The target is the protein with UniProt accession Q9VHN3, or possibly one domain of it. Its binding site consists mostly of loops, with contributions from strands and helices, and includes several tyrosines.

Target sequence: MDPDDDLVLENEAEEIERLQLPEELKKPIDPEEEDERVARIEFNCSGCEMHEMVHYFGRKPPFALGVIYPEDNYVMRDPFQPPPPRWQSKPEYYIAMGTKCSICSKTVCKDPGCSFYYTASFCLPCGKEELKNWPPEAQARIRKQMSVSQGRQT

The starting design is a 103-residue minibinder: DDPSETVIVIIVGDDPEELEEALEEIVEEAERTGLESILLHEDGRIIVLVRWLDEEKAERIAELAEELAEELGVEVTVVIVEGLSEQEAFILAHELLEELEEE

The two are predicted to dock like this:
């Protein structure tokens, strides 16, 4: 085994993990992949008390292969489902928690009492201001949603 | 009372241009009516989840998908689901894709 392949000029302590695997351990896991499995993004809904740590914010979560959202979403790996074995081409389970309001950028979950979707996601205050710009059918849908949601609030 | 439904549209075909055209038409119809469309691309197949439908809009999407299948020569499978979350709908879509691959 050639030890020169394992040396890093600037920080030997951080590179020792790779160097210490010549005989007993194969490199089973890409360090970048391990970092992605740690939920580091804080999600706090501005419309309710929901708070979670999530794994990804964007349109194309890498652990949800092939999925493309129309807008950036806060997405987490499902904590109650183990990932499939790597040799199986099966999708990993995930949960889309919410998004940012298209106008004010406040974070909102997908609960109809916190946000609603018409062409984009809106928090309730911003959606109320946009309501008059929408077709009558869309206005009726959203007003019905807001009426039900207000009945849920204390 | 939950008025929202999800329509799963699975599009399969040999011609990428016709697949893209069918996708664009479904997404445009969803956008015209303010509905959310979430895409899943998997090895030459396209799944579109169209959300926030009522019964009338769900039938409209299904009719459009059938027209596109006949017009473009693509294979389209449409499933209307009630009471499923986004995640549950994608799980169902993946199960349907596996069944189509066996055919």
């Amino acid at each position: 085994m050639d030890p020169d392949d394992d040396l890093v000029l600037e920080n030997e302590a951080e590179e020792i993990e790779r160097l210490q695997l010549p005989e007993e351990l194969k490199k089973p896991i890409d360090p970048e992949e391990e970092d992605e499995r740690v939920a580091r993004i804080e999600f706090n809904c501005s419309g309710c008390e929901m708070h979670e740590m999530v794994h990804y914010f964007g349109r194309k979560p890498p652990f949800a292969l092939g999925v493309i959202y129309p807008e950036d979403n806060y997405v987490m790996r499902d904590p109650f489902q183990p990932p499939p074995p790597r040799w199986q081409s099966k999708p990993e389970y995930y949960i889309a928690m919410g998004t940012k309001c298209s106008i004010c950028s406040k974070t909102v979950c997908k609960d109809p009492g916190c946000s609603f979707y018409y062409t984009a996601s809106f928090c309730l205050p911003c959606g109320k201001e946009e309501l008059k710009n929408w077709p009558p059918e869309a206005q009726a849908r959203i007003r019905k949603q807001m009426s039900v949601s207000q009945g849920r609030q204390t | 009372d939950d008025p929202s439904e999800t329509v799963i549209v699975i599009i399969v075909g040999d011609d990428p241009e016709e697949l893209e055209e069918a996708l664009e038409e479904i997404v445009e119809e969803a956008e015209r009516t303010g509905l959310e469309s979430i895409l899943l691309h998997e090895d030459g197949r396209i799944i579109v989840l169209v959300r926030w439908l009522d019964e009338e809009k769900a039938e409209r999407i299904a009719e459009l998908a059938e027209e596109l299948a006949e017009e473009l020569g693509v294979e389209v499978t449409v499933v209307i689901v009630e009471g499923l979350s986004e995640q549950e709908a994608f799980i169902l879509a993946h199960e349907l894709l596996e069944e189509l691959e066996e055919e």

All structures and binding outcomes here are computed predictions, and none is a measurement.

In the starting model, the binder's second strand lies along a target loop, with binder Leu39 and His41 making backbone hydrogen bonds to target Ile68 and Gly66. The binder's third helix meets target Val67, Tyr69, Pro91 and Tyr93. Each candidate carries one or more swaps in the binder and is compared with its parent, the best design up to that point.

## Candidate 1: Ile38Val

For the binder carrying Ile38Val, predicted association with the target is strongly disfavored relative to the parent. Ile38, on the second strand, rests against target Tyr69, whereas the valine version cannot be placed reliably. Valine keeps the branched shape but is one carbon smaller, which suggests that the fit against this ring needs isoleucine's full reach. The parent stays.

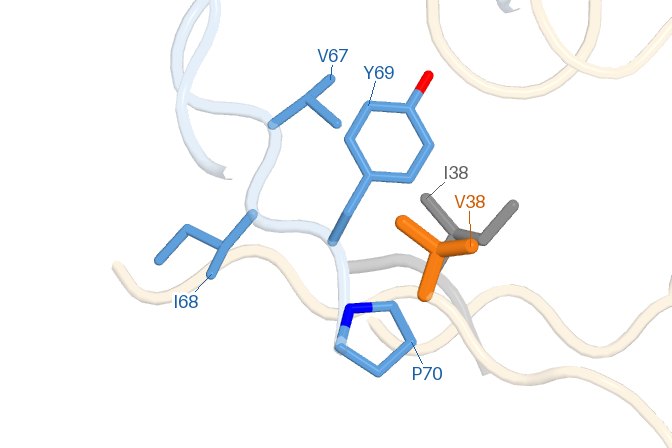
Ile38Val, with the old side chain in gray, the new one in orange, and target Val67, Ile68, Tyr69 and Pro70 in blue. Here and below, any dashes link polar atoms that lie close in one sampled model; a bond that most other predictions lack is treated as absent in the text.

## Candidate 2: Arg51Asp

Here's my read on Arg51Asp: probably a loss in predicted affinity. Arg51, on the third strand, has no persistent contact with the target, yet the binding arrangement becomes uncertain with aspartate. The contacts do not explain this. Reversing a positive charge might unsettle an already acidic binder. Arg51 is retained.

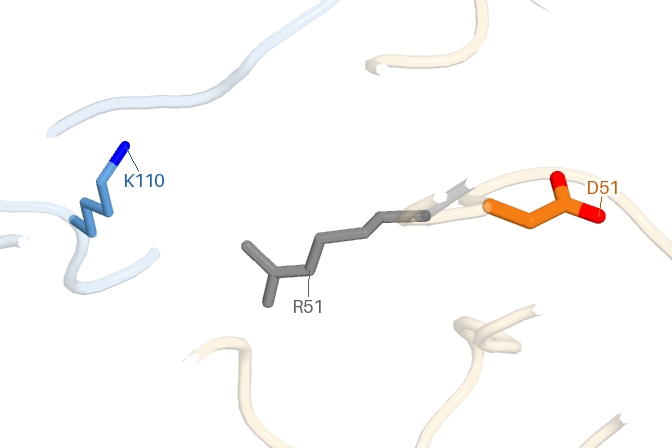
Arg51Asp, shown with target Lys110.

## Candidate 3: Ile91Asp

The binder bearing Ile91Asp is predicted to engage the target far more tightly than the parent does. Ile91, on the third helix, leans against target Tyr93, while aspartate only grazes that ring and target Lys90. A carboxylate may suit the neighborhood of a lysine better than a hydrocarbon does, although no salt bridge appears and such light contacts hardly account for so large a gain. This candidate becomes the parent.

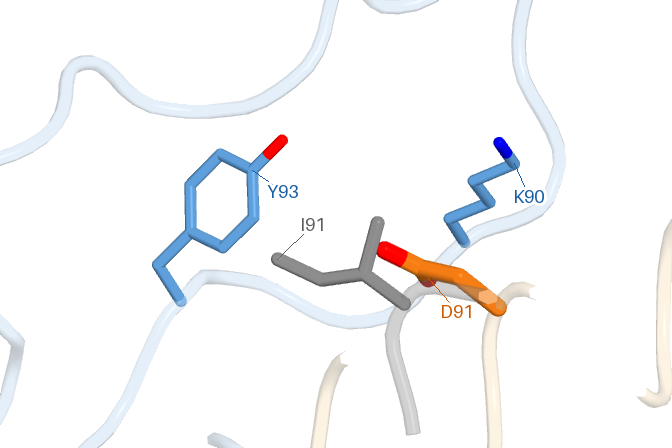
Ile91Asp, shown with target Lys90 and Tyr93.

## Candidate 4: Thr33Phe and Arg51Trp

With Thr33Phe and Arg51Trp, interaction with the target is expected to be strongly disfavored. In the parent, Thr33 on the first helix brushes target Tyr118, and Arg51 has no regular partner across the interface. The candidate has no dependable placement. Large aromatic rings could disturb the binder's own structure, but the effects of the two swaps cannot be separated. Neither is kept.

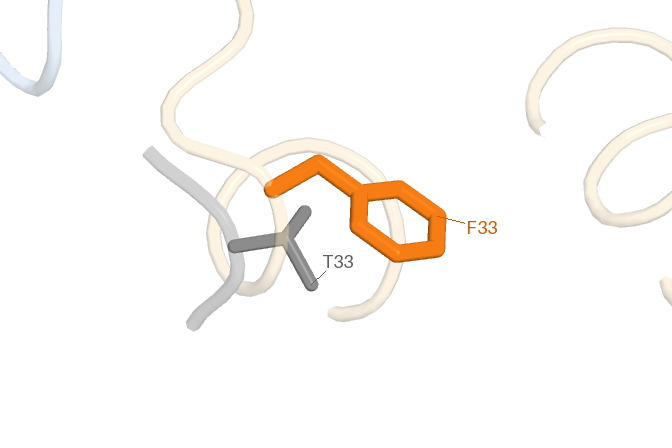
Thr33Phe, with no target residue near enough to be drawn.

## Candidate 5: Leu35Ile and Glu86Thr

Owing to Leu35Ile and Glu86Thr together, the modelled complex weakens greatly. Binder Leu35, in the loop before the second strand, only skims target Tyr117. Binder Glu86, on the third helix, lies against target Tyr69 and Tyr94 and hydrogen-bonds to both. The new complex is too uncertain to read. Short, neutral threonine plausibly cannot replace those bonds, though the loop swap may also contribute. The parent stays.

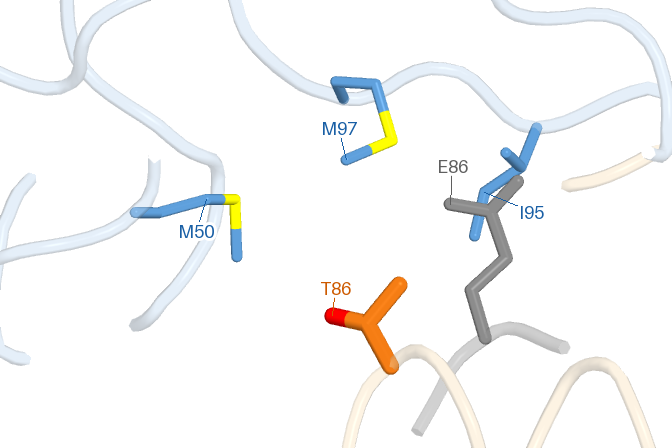
Glu86Thr, with the old binder laid onto the new pose and target Met50, Ile95 and Met97 drawn.

## Candidate 6: Glu36Gln

According to the structural model, Glu36Gln sharply decreases binding to the target. In the parent, Glu36 on the second strand sits against target Pro70 and Tyr117 and forms a salt bridge with target Lys110. Glutamine has nearly the same shape but no charge, and it leaves the binder without a credible docking position. This points to the carboxylate as the feature that matters, and the swap is dropped.

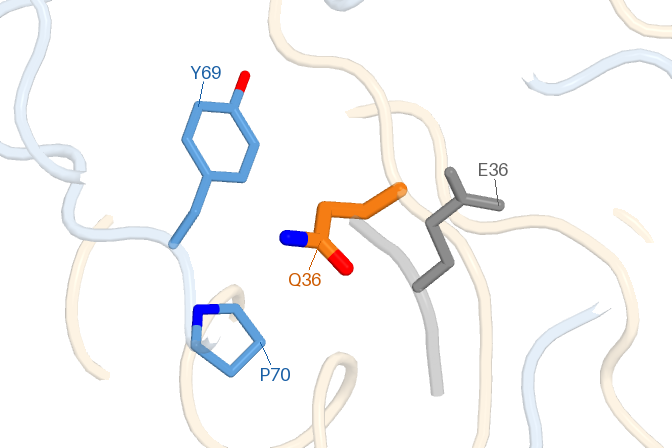
Glu36Gln, with the old binder superposed on the new pose and target Tyr69 and Pro70 drawn.

## Candidate 7: Glu86Gln

For the binder carrying Glu86Gln, computed association is much less favorable than for the parent. Glutamate's hydrogen bonds to target Tyr69 and Tyr94 give way to an unresolved interface. Here position 86 changes alone and keeps its length, so reach is evidently not enough. A charged carboxylate probably accepts hydrogen bonds from the tyrosines better than a neutral amide does. Glu86 is retained.

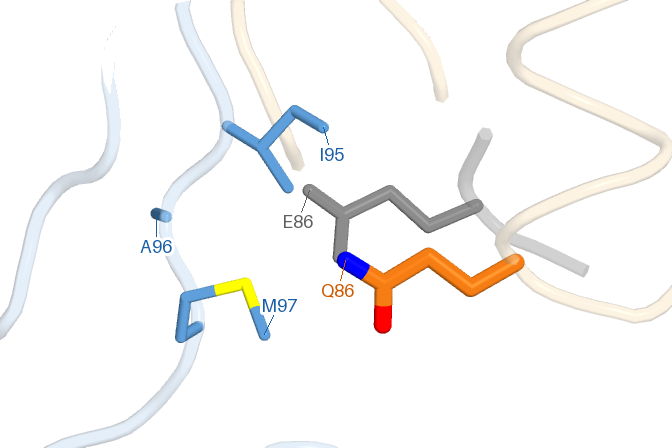
Glu86Gln, with the old binder laid onto the new pose and target Ile95, Ala96 and Met97 drawn.

## Candidate 8: Ser4Asp and Thr33Met

My read on Ser4Asp with Thr33Met: probably a gain in predicted affinity. Binder position 4, in the N-terminal loop, makes no lasting target contact before or after, and Met33 brushes target Tyr118 just as threonine does. Elsewhere, binder Glu36 loses its salt bridge to target Lys110 and sits near the like-charged target Glu71.

These contacts do not explain the gain, but they do suggest that Glu36's value goes beyond that particular salt bridge. Both swaps pass into the new parent.

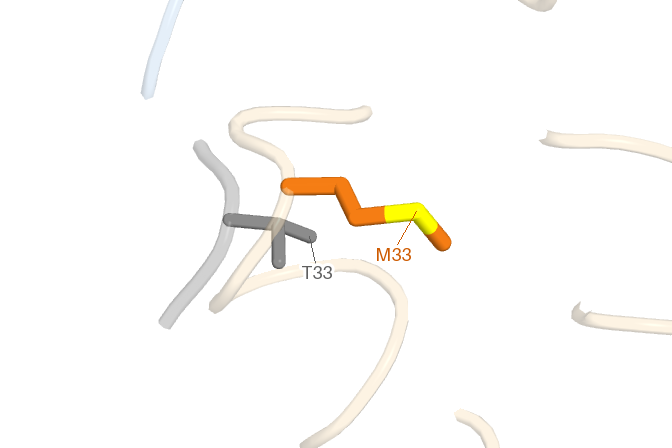
Thr33Met, with no target residue close enough to appear.

## Candidate 9: Leu35Val and Gln87Asn

The binder bearing Leu35Val and Gln87Asn is expected to engage the target about as tightly as the parent does. Val35 keeps a light touch on target Tyr117 and also grazes target Arg141. On the third helix, Gln87 lies against target Tyr93 and Tyr94, while the shorter asparagine keeps the Tyr93 contact and hydrogen-bonds to the Tyr94 backbone.

Salt bridges also appear from binder Asp2 and Glu36 to target Lys144 and Lys110, respectively. Added contacts in a model therefore need not mean a better outcome. The parent stays.

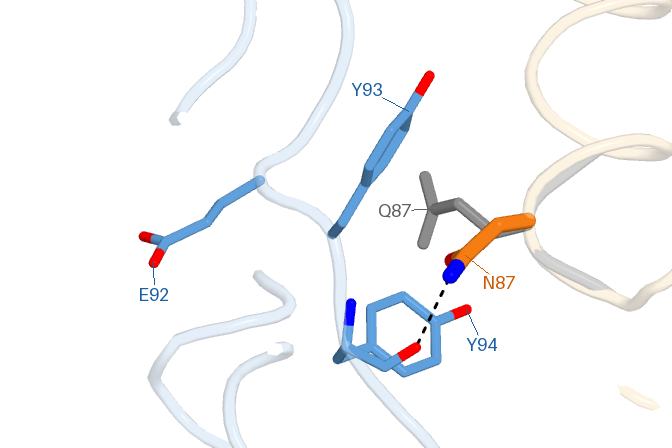
Gln87Asn, shown with target Glu92, Tyr93 and Tyr94.

## Candidate 10: Glu36Met and Glu86Ile

With Glu36Met and Glu86Ile, the interaction is predicted to be heavily disfavored. The parent's Glu36 rests on target Pro70 and Tyr117, and its Glu86 bonds to target Tyr69 and Tyr94. With hydrophobic side chains replacing both carboxylates, no trustworthy arrangement emerges. This agrees with the individual glutamine swaps, although each position's share of the loss is unknown. Both swaps are dropped.

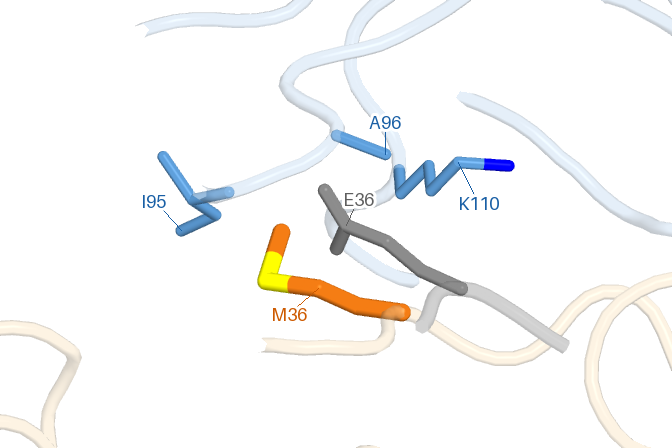
Glu36Met, with the old binder superposed on the new pose and target Ile95, Ala96 and Lys110 drawn.

## Candidate 11: Leu35Ser and Leu39Met

After Leu35Ser and Leu39Met, the modelled complex stays about as strong as before. Ser35 skims target Tyr117 as leucine does. On the second strand, Met39 preserves both the packing and the backbone hydrogen bond with target Ile68, as is reasonable for a flexible hydrophobic side chain of similar size. Binder Asp2 and Asp4 pick up contacts with target Lys144 and Arg141, while the third helix loses some packing against target Tyr93 and Tyr94. These shifts may offset each other, and neither swap is carried forward.

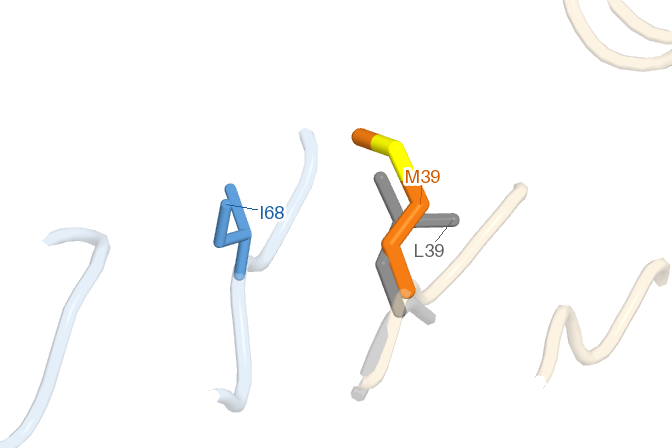
Leu39Met, shown with target Ile68.

## Candidate 12: Asp2Trp and Leu35Ala

According to the structural model, Asp2Trp with Leu35Ala increases binding to the target. In the N-terminal loop, Asp2 grazes target Lys144, whereas tryptophan finds no consistent partner. Ala35 keeps the faint contact with target Tyr117. Binder Glu36 regains its salt bridge to target Lys110, and binder Gln87 loses its packing against target Tyr93.

A small residue at 35 might help its neighbor settle, but the same bridge returns in candidate 9 without a gain, so the cause remains unclear. The pair is carried into the new parent.

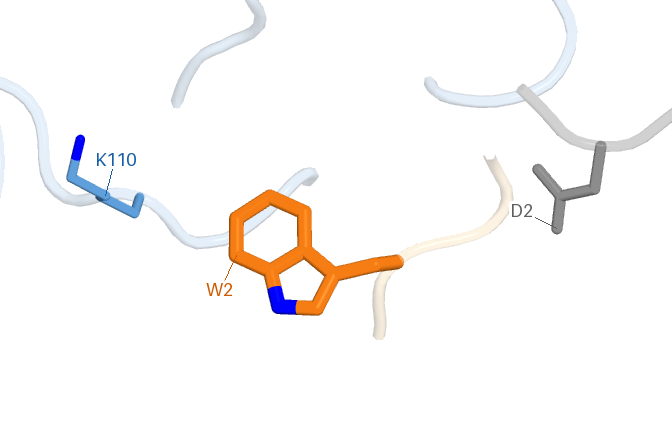
Asp2Trp, with the old binder laid onto the new pose and target Lys110 drawn.

## Candidate 13: Glu86Leu and Gln87Phe

For the binder carrying Glu86Leu and Gln87Phe, predicted association is far less favorable than for the parent. In that parent, Glu86 hydrogen-bonds to target Tyr69 and Tyr94, and Gln87 also bonds to Tyr94. Neither new side chain can make such bonds, and the binder's position becomes uncertain. Despite its aromatic rings, this patch seems to need a polar partner. The parent stays.

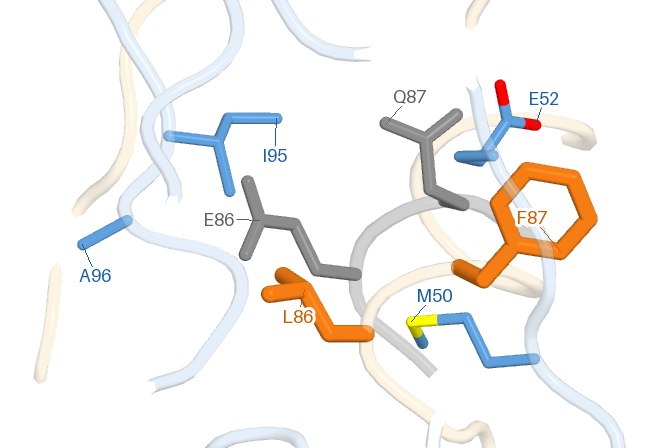
Glu86Leu and Gln87Phe, with the old binder superposed on the new pose and target Met50, Glu52, Ile95 and Ala96 drawn.

## Candidate 14: Glu36Phe

Here's my read on Glu36Phe: probably a large loss in predicted affinity. Binder Glu36 lies against target Pro70 and Tyr117 and pairs with target Lys110, though it is also close to target Glu71. A phenyl ring could in principle pack here and relieve the repulsion, but no reliable complex results. As with glutamine, losing the carboxylate seems to cost more than it saves. The swap is dropped.

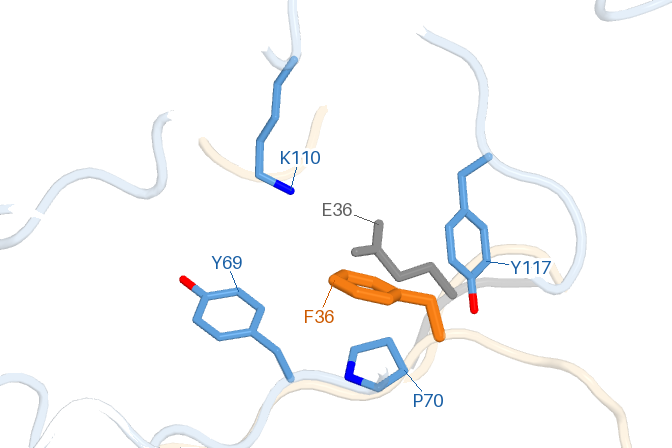
Glu36Phe, shown with target Tyr69, Pro70, Lys110 and Tyr117.

## The resulting design

Candidate 12 is the best overall, with a confidently modelled interface and far better predicted binding than the start. It carries Asp2Trp, Ser4Asp, Thr33Met, Leu35Ala and Ile91Asp.

Its sequence: DWPDETVIVIIVGDDPEELEEALEEIVEEAERMGAESILLHEDGRIIVLVRWLDEEKAERIAELAEELAEELGVEVTVVIVEGLSEQEAFDLAHELLEELEEE

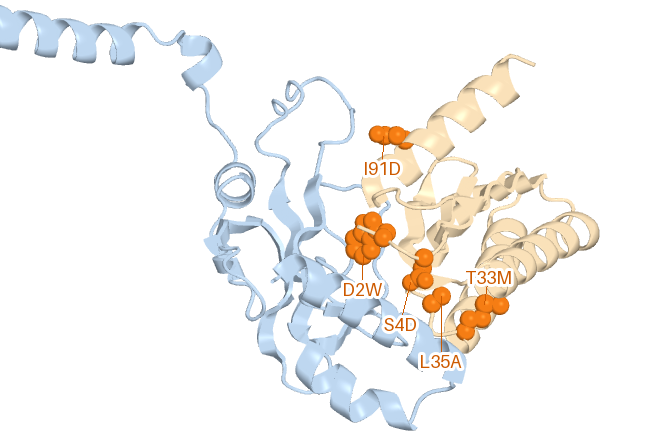
The whole final complex, with the target in pale blue, the binder in pale orange, and side chains that differ from the start as orange spheres.

The predictions favor a binder that lays a strand along the target loop from Gly66 to Pro70. Binder Leu39 and His41 supply backbone hydrogen bonds, while Ile38 and Leu40 supply hydrophobic packing. Isoleucine is strongly preferred to valine at 38, and methionine appears acceptable at 39. Binder Gly34, Trp52 and Lys57 meet target Thr119, Tyr117 and Glu137, respectively, though no swap tests them.

The clearest preferences are for glutamate at binder position 36, beside target Pro70, Lys110 and Tyr117, and at 86, facing target Tyr69 and Tyr94. An amide side chain at binder position 87 adds polar contact, and aspartate is much preferred to isoleucine at 91. Binder position 35 tolerates smaller residues, but the gains involving 2, 4, 33 and 35 are supported only as pairs. The predictions argue against shortening Ile38, against aspartate and possibly tryptophan in place of Arg51, and above all against trading Glu36 or Glu86 for a neutral side chain, even one as similar as glutamine.